# A nanobody against a GYD domain-containing protein

The starting design is a 123-residue nanobody (VHH) modelled against a GYD domain-containing protein from Rhodobacterales.

Target sequence: MTLQLLCSFTATDDGWQAAYDQSAETRAQAGLTQLQLWRAADEPGTVWALYGVNDRAKAQGWLDGAAQLSGGRVASASFLTTL

Starting nanobody: QVQLQESGGGLVQAGDSLRLSCAASGRTSGISAMGWFRQAPGKEREFVAASGSYTEYADSVKGRFTISRNNAKNTVYLQMNSLKPEDTAVYYCVAVTKNVDAKTGRQRFIEYWGQGTQVTVSS

Predicted starting complex, target first:
Amino acid sequence: MTLQLLCSFTATDDGWQAAYDQSAETRAQAGLTQLQLWRAADEPGTVWALYGVNDRAKAQGWLDGAAQLSGGRVASASFLTTL
Amino acid sequence: QVQLQESGGGLVQAGDSLRLSCAASGRTSGISAMGWFRQAPGKEREFVAASGSYTEYADSVKGRFTISRNNAKNTVYLQMNSLKPEDTAVYYCVAVTKNVDAKTGRQRFIEYWGQGTQVTVSS
Repeated sequence: MTLQLLCSFTATDDGWQAAYDQSAETRAQAGLTQLQLWRAADEPGTVWALYGVNDRAKAQGWLDGAAQLSGGRVASASFLTTL
Repeated sequence: QVQLQESGGGLVQAGDSLRLSCAASGRTSGISAMGWFRQAPGKEREFVAASGSYTEYADSVKGRFTISRNNAKNTVYLQMNSLKPEDTAVYYCVAVTKNVDAKTGRQRFIEYWGQGTQVTVSS
């Protein structure tokens, strides 16, 4: 799989992890496979995730849609290709 | 710069209905999603419903609440039926704007929040 998606989240709410975990099926239906999940070492209210992307259009739909609000409050996103 | 104004909250009895409204003003052309969160006293803020490229509801409100939008008025609505005491909370409207950097393709999402409207459901 050569296409990946790097996201950051506004994770300042105590319930962020629970909301993120509860939306795992919505991410899977968007063709996203979680490869990494990080807390920014110097910015504790920021989480980063890396996903494999099976379907770019579905991944974009996830970013644009209601799942963004319910799925952890995405702050930024970049599509990446593997070198 | 998006401003949000909620309305329609109030005190009702269990089983009643309420309709919340939220009007967006300012730079509204970039709004990609609108929705509702709520926060009950002593609890964490929780997702209720959102309307963007598709519509989603929290499990606790499915079948009872309906979100809708009037894009011409930049307004989102939450029809709340069969209200329960557990629905008592301050309800916040939220709008998300999307910006795509033309040079890098990086997408950035900014949340704008209303001041909230109180919904109280007595038993």

Numbering is sequential along each chain, not by an antibody scheme. The nanobody sits on the target's largely helical stretch from Gln60 to Ser70 and a neighbouring strand. Binder Phe37, Phe47, Ala50, Val94 and Val96 surround target Leu69. In CDR3, Gln107 and Phe109 make backbone hydrogen bonds to the strand, while Lys98 and Glu111 form salt bridges with target Asp64 and Arg73.

All structures, and every gain, loss or tie described here, are computed rather than measured. Each trial is compared with the template, the best design so far.

## Trial 1: Ser53Asn and Gln107Phe

Together, Ser53Asn and Gln107Phe leave computed binding about level, and neither is kept. In CDR2, Asn53 loses serine's hydrogen bonds to the backbone of target Gly61 and Gly65 but makes a backbone bond with Asp64. Phe107 trades a hydrogen bond to target Gln60 for packing against Leu63, Ala77 and Phe79. Gains and losses may cancel.

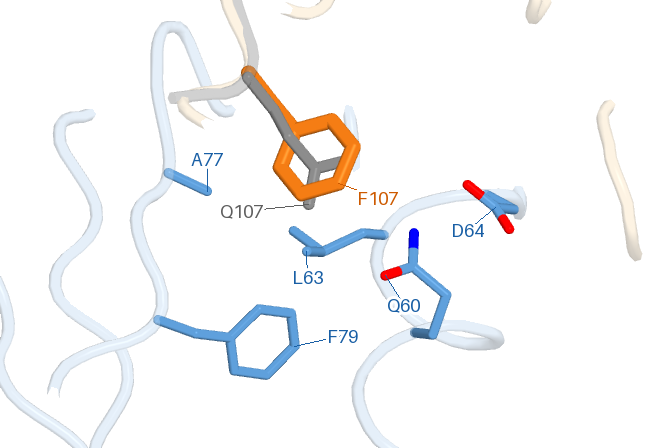
Gln107Phe near target Gln60, Leu63, Ala77 and Phe79, with the old side chain gray, the new one orange and target residues blue. The close-ups each come from a single predicted structure, whose polar contacts are dashed; the text goes by what most predictions agree on, which may be fewer bonds.

## Trial 2: Glu56Asn

Glu56Asn scores about the same as the template, which stays. Both side chains at this CDR2 position hydrogen-bond to target Ser70, so the contact apparently needs no negative charge.

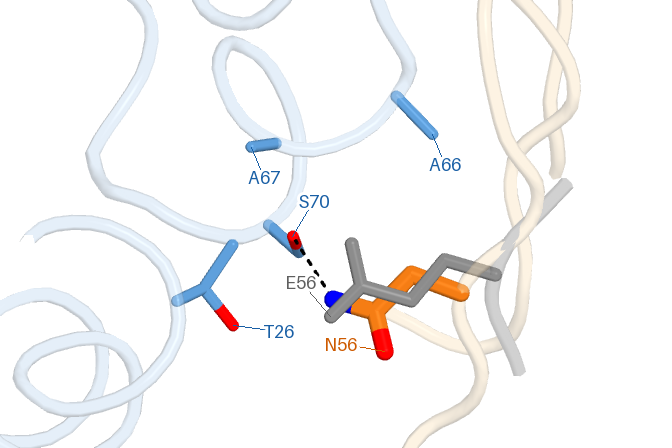
Glu56Asn beside target Thr26, Ala66, Ala67 and Ser70.

## Trial 3: Lys98Arg and Arg106Pro

The CDR3 pair Lys98Arg and Arg106Pro is disfavored by the calculation. Arg98 preserves the salt bridge to target Asp64, and position 106 only grazes the strand before and after. The contacts explain little. Proline might strain the loop, but the two effects cannot be separated.

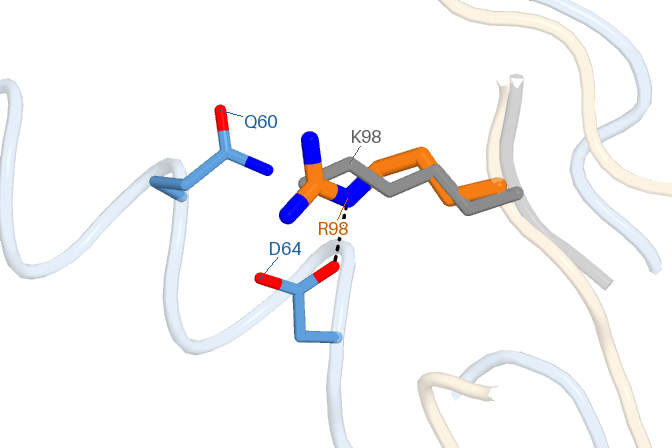
Lys98Arg with target Gln60 and Asp64.

## Trial 4: Ala33Val and Gly105Asn

With Ala33Val and Gly105Asn, computed binding goes up, and this design becomes the template. In CDR1, Ala33 only brushes target Asp64 and Leu69, whereas the larger valine packs against Gly65, Gln68 and Leu69. Asn105 in CDR3 loses glycine's faint touch on target Ala77. Binder Tyr54 also gains hydrogen bonds to the backbone of target Trp62, Ala66 and Ala67. A snugger fit on the helix is a plausible cause, though neither substitution is tested alone.

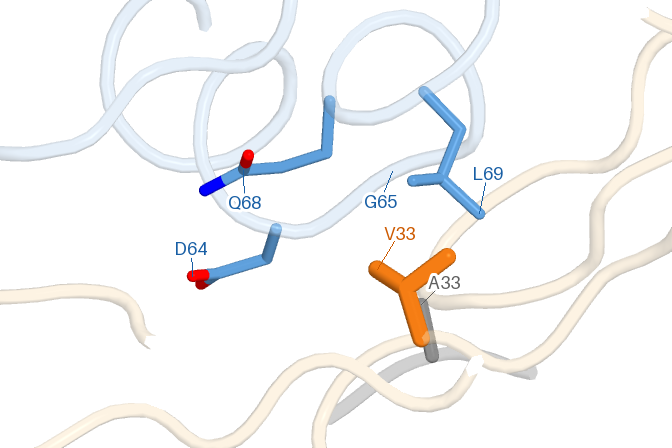
Ala33Val beside target Asp64, Gly65, Gln68 and Leu69.

## Trial 5: Val33Phe and Glu56Phe

The design carrying Val33Phe and Glu56Phe is predicted to bind far more weakly. Phe33 loses contact with target Gly65. Phe56 reaches Leu69, but its ring cannot make glutamate's hydrogen bonds, which in this template go to target Thr26 and Ser70. Binder Ser53 also loses bonds to target Gly61 and Asp64, suggesting that the added bulk displaces CDR2.

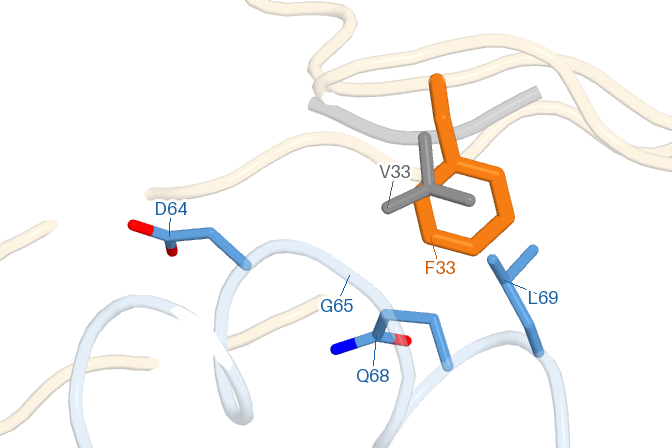
Val33Phe with target Asp64, Gly65, Gln68 and Leu69.

## Trial 6: Arg106Leu

Arg106Leu is far inferior by the score, and the variant cannot be placed reliably on the target. Arg106 only skims target Ala77 and Ser78, so its contacts do not explain the drop. It may support the shape or solvent exposure of CDR3.

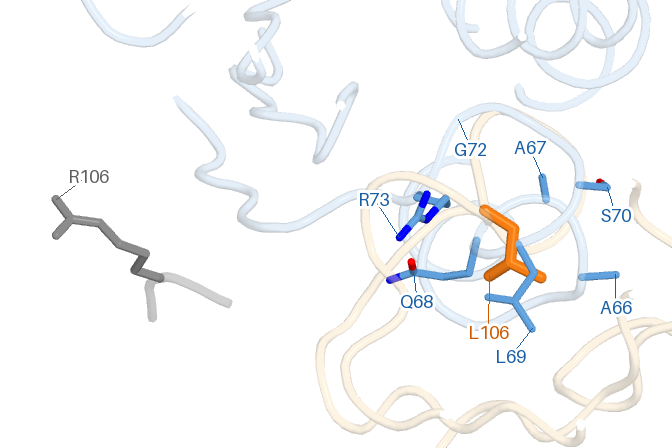
Arg106Leu laid onto the template's pose, with target residues including Gln68, Leu69 and Arg73.

## Trial 7: Met34Ala and Gly35Ala

Met34Ala and Gly35Ala, both in CDR1, send computed binding sharply down. Both original residues lie at the fringe of target Leu69. Ala35 now packs against it, but Ala34 has no lasting contact, binder Ala50 loses Leu69, and Val33 loses target Gly65. The new methyl at 35 may crowd the pocket, or removing methionine, which usually points into a nanobody's core, may loosen the fold.

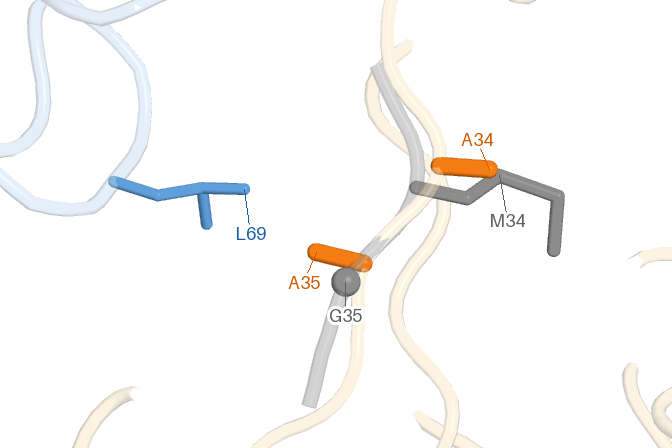
Met34Ala and Gly35Ala near target Leu69.

## Trial 8: Phe109Trp

Phe109Trp makes little difference to the score and is not adopted. Tryptophan retains phenylalanine's packing on target Leu63, Gln68, Val74 and Ala75 and extends to Ser76 and Ala77. Meanwhile, binder Val33 loses target Gly65 and Gln68, and Ser53 loses its bond to Gly61. The larger ring seems to fit at some cost along the helix.

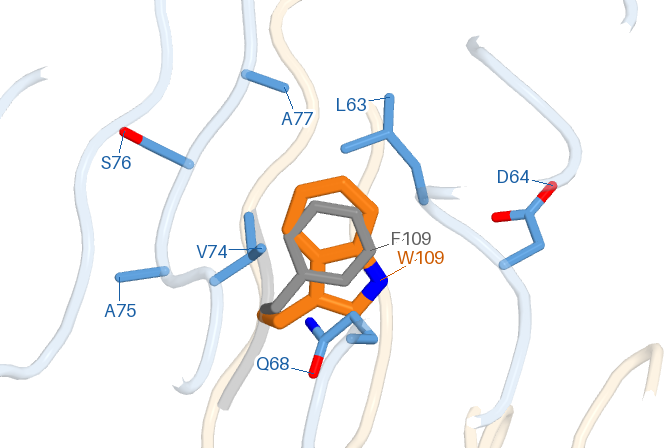
Phe109Trp among target Leu63, Gln68 and Val74 through Ala77.

## Trial 9: Val33Thr and Phe109Val

Combining Val33Thr with Phe109Val is strongly disfavored by the calculation. Thr33 hydrogen-bonds to the backbone of target Asp64 but stops packing on Gly65 and Gln68. Val109 holds the strand yet no longer reaches target Leu63 or Gln68, and binder Tyr54 loses bonds to Trp62 and Ala66. Both substitutions reduce packing on the helix, so either could contribute.

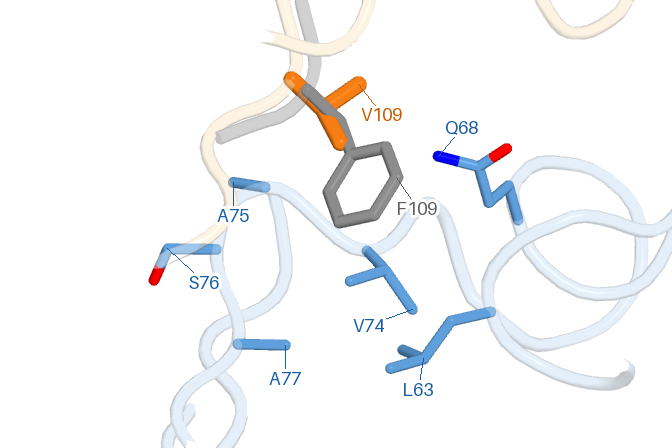
Phe109Val with target Leu63, Gln68, Val74 and Ala75.

## Trial 10: Val33Phe

On its own, Val33Phe lowers computed binding. The ring touches target Asp64, Gly65 and Gln68 but loses Leu69, as does binder Ala50. Ser53 again loses its bonds to target Gly61 and Asp64, so phenylalanine looks too large here. The drop is smaller than in trial 5, implying that Glu56Phe adds to the loss there.

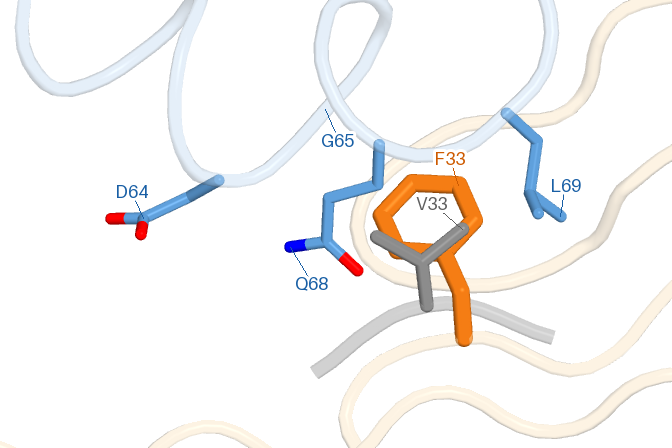
Val33Phe alongside target Asp64, Gly65, Gln68 and Leu69.

## Trial 11: Asp101Asn

Asp101Asn is predicted to bind more tightly and joins the template. Neither side chain at this CDR3 position has a lasting target contact, and binder Tyr54 even loses its bond to target Trp62, so the contacts do not account for the gain. Removing a negative charge might alter the loop or ease long-range repulsion from the acidic target.

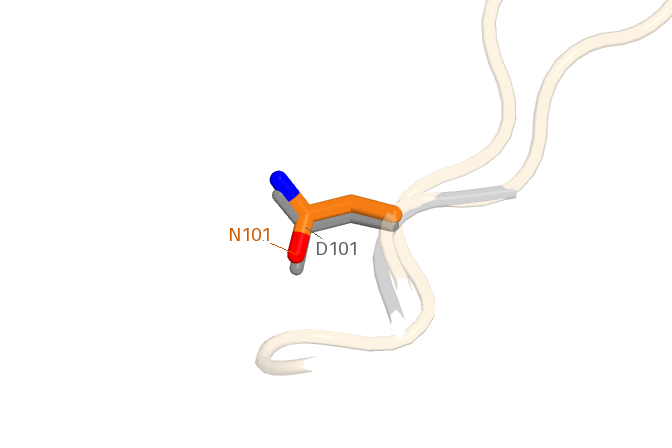
Asp101Asn, with no target residue close enough to be drawn.

## Trial 12: Val94Ile and Phe109Arg

Computed binding falls steeply with Val94Ile and Phe109Arg. Like valine, Ile94 in CDR3 packs on target Leu69. Arg109 retains phenylalanine's partners and adds a salt bridge to target Asp64 and a hydrogen bond to the Leu63 backbone. These additions may not repay the cost of burying a charge in a largely nonpolar site, although crowding by Ile94 is also possible.

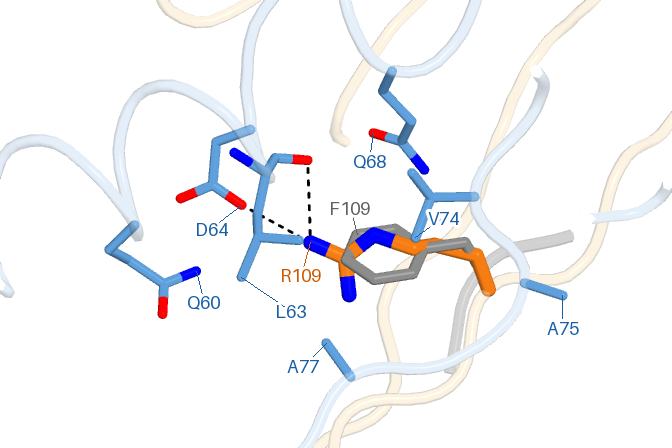
Phe109Arg among target Leu63, Asp64, Gln68, Val74 and Ala75.

## Trial 13: Tyr54Trp

Tyr54Trp, in CDR2, is inferior by the score. Tryptophan still lies along the helix and picks up target Gly61, but it loses the packing on Thr26 and the hydrogen bonds to the Ala66 and Ala67 backbone. The bulkier ring probably seats the loop less well.

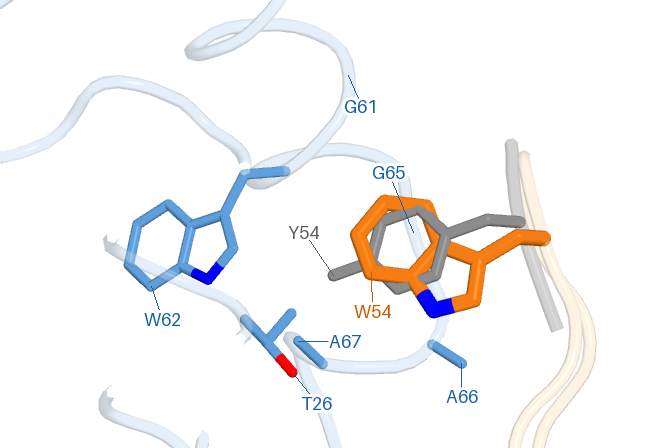
Tyr54Trp with target Thr26, Gly61, Trp62, Ala66 and Ala67.

## Trial 14: Thr97Leu and Arg108Thr

Thr97Leu with Arg108Thr is roughly neutral in the calculation, and the template stays. Position 97 makes no persistent target contact, and position 108 only brushes target Ala75 and Ser76 with either side chain. Both CDR3 residues appear peripheral.

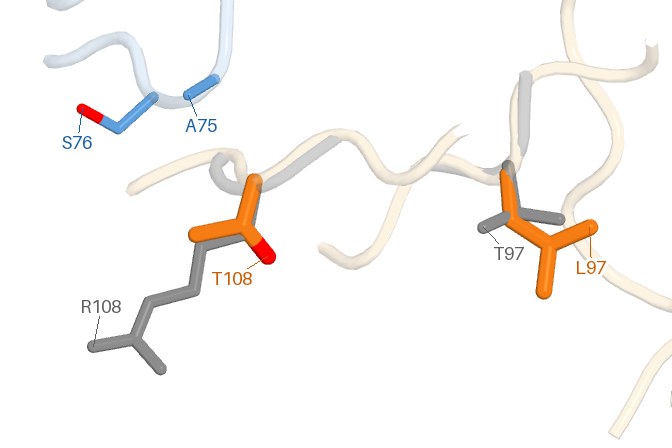
Thr97Leu and Arg108Thr, with target Ala75 and Ser76.

## Trial 15: Phe109Asp

Phe109Asp is predicted to bind much more weakly, with no dependable placement on the target. A short, charged side chain is presumably a poor replacement for a ring that covers target Leu63, Gln68, Val74 and Ala75.

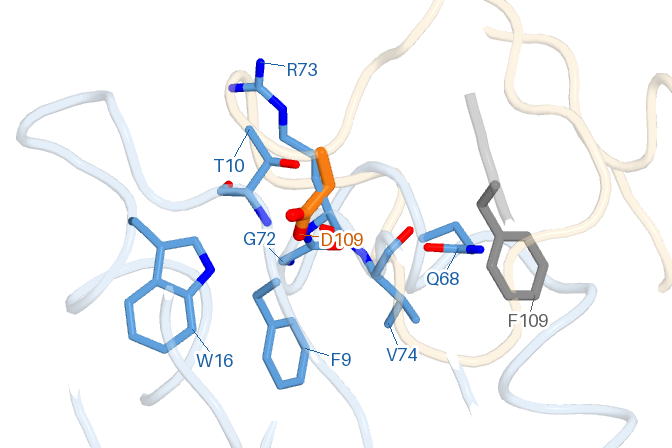
Phe109Asp laid onto the template's pose, with target residues including Gln68, Arg73 and Val74.

## Trial 16: Arg106Leu and Phe109Glu

Arg106Leu plus Phe109Glu is heavily disfavored, and the pose is again uncertain. Glutamate replaces the ring that packs between helix and strand, which fits the result with aspartate. However, Arg106Leu alone has a similar effect in trial 6, so glutamate's share is unknown.

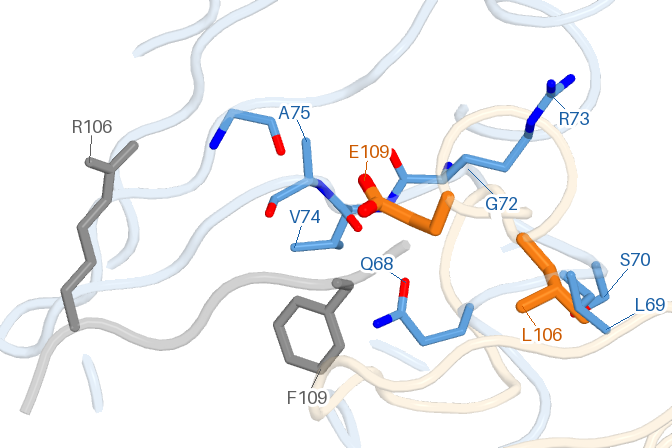
Arg106Leu and Phe109Glu laid onto the template's pose, with target residues including Gln68, Arg73, Val74 and Ala75.

## Trial 17: Gln107Thr

With Gln107Thr, computed binding goes down. Threonine keeps the backbone bond to target Ala77 but loses the hydrogen bond to Gln60. Binder Val33 and Tyr54 lose packing on target Gln68 and Thr26, respectively, and new contacts by Glu44 and Tyr54 evidently do not compensate. Position 107 may need reach: phenylalanine also loses the Gln60 bond in trial 1, but finds packing instead.

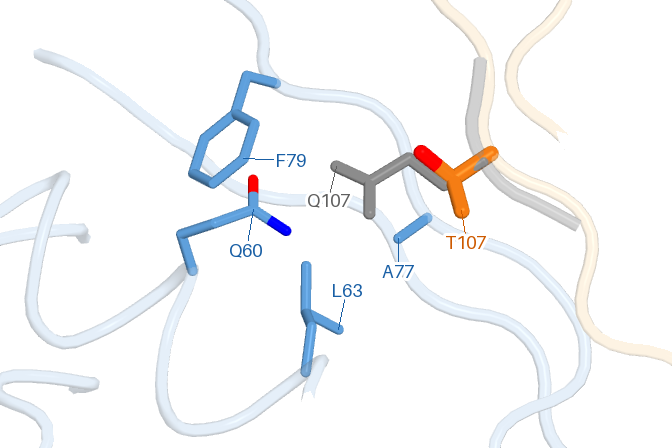
Gln107Thr near target Gln60, Leu63, Ala77 and Phe79.

## The final design

The best design overall comes from trial 11 and carries Ala33Val, Asp101Asn and Gly105Asn. It is far superior to the start by the score, and its interface is predicted with confidence.

Final nanobody: QVQLQESGGGLVQAGDSLRLSCAASGRTSGISVMGWFRQAPGKEREFVAASGSYTEYADSVKGRFTISRNNAKNTVYLQMNSLKPEDTAVYYCVAVTKNVNAKTNRQRFIEYWGQGTQVTVSS

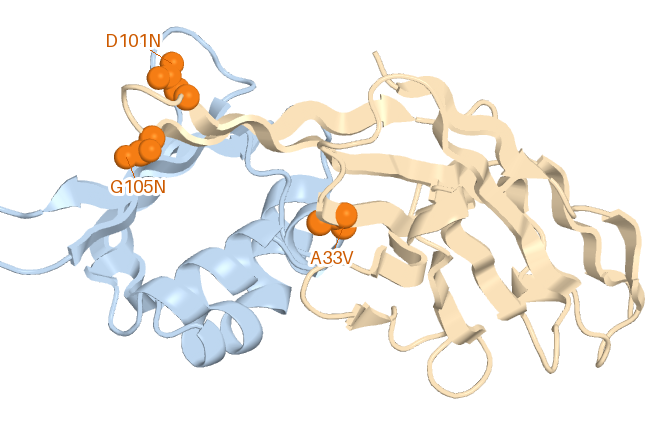
The final complex, with the target pale blue, the binder pale orange and side chains that differ from the start as orange spheres.

## What this target wants

The predictions favor a close nonpolar pocket around target Leu69, formed by binder Val33, Phe37, Phe47, Ala50, Val94 and Val96. Position 33 appears to suit a small, branched hydrophobic side chain. Position 109 calls for an aromatic ring spanning helix and strand, with phenylalanine and tryptophan about equal.

Around this core, the favored design has Ser53 and Tyr54 bonded to the target backbone, a hydrogen-bonding side chain at 56 for target Ser70, and a long side chain at 107. Lys98 and Glu111 complement target Asp64 and Arg73. Away from direct contact, asparagine is preferred to aspartate at 101, and Arg106 is best retained.

The calculations argue against phenylalanine at 33, tryptophan at 54, leucine at 106 and threonine at 107. Every design with a small or charged residue at 109 is disfavored, as are those with phenylalanine at 56 or alanines at 34 and 35, though most of these substitutions are tested only in pairs.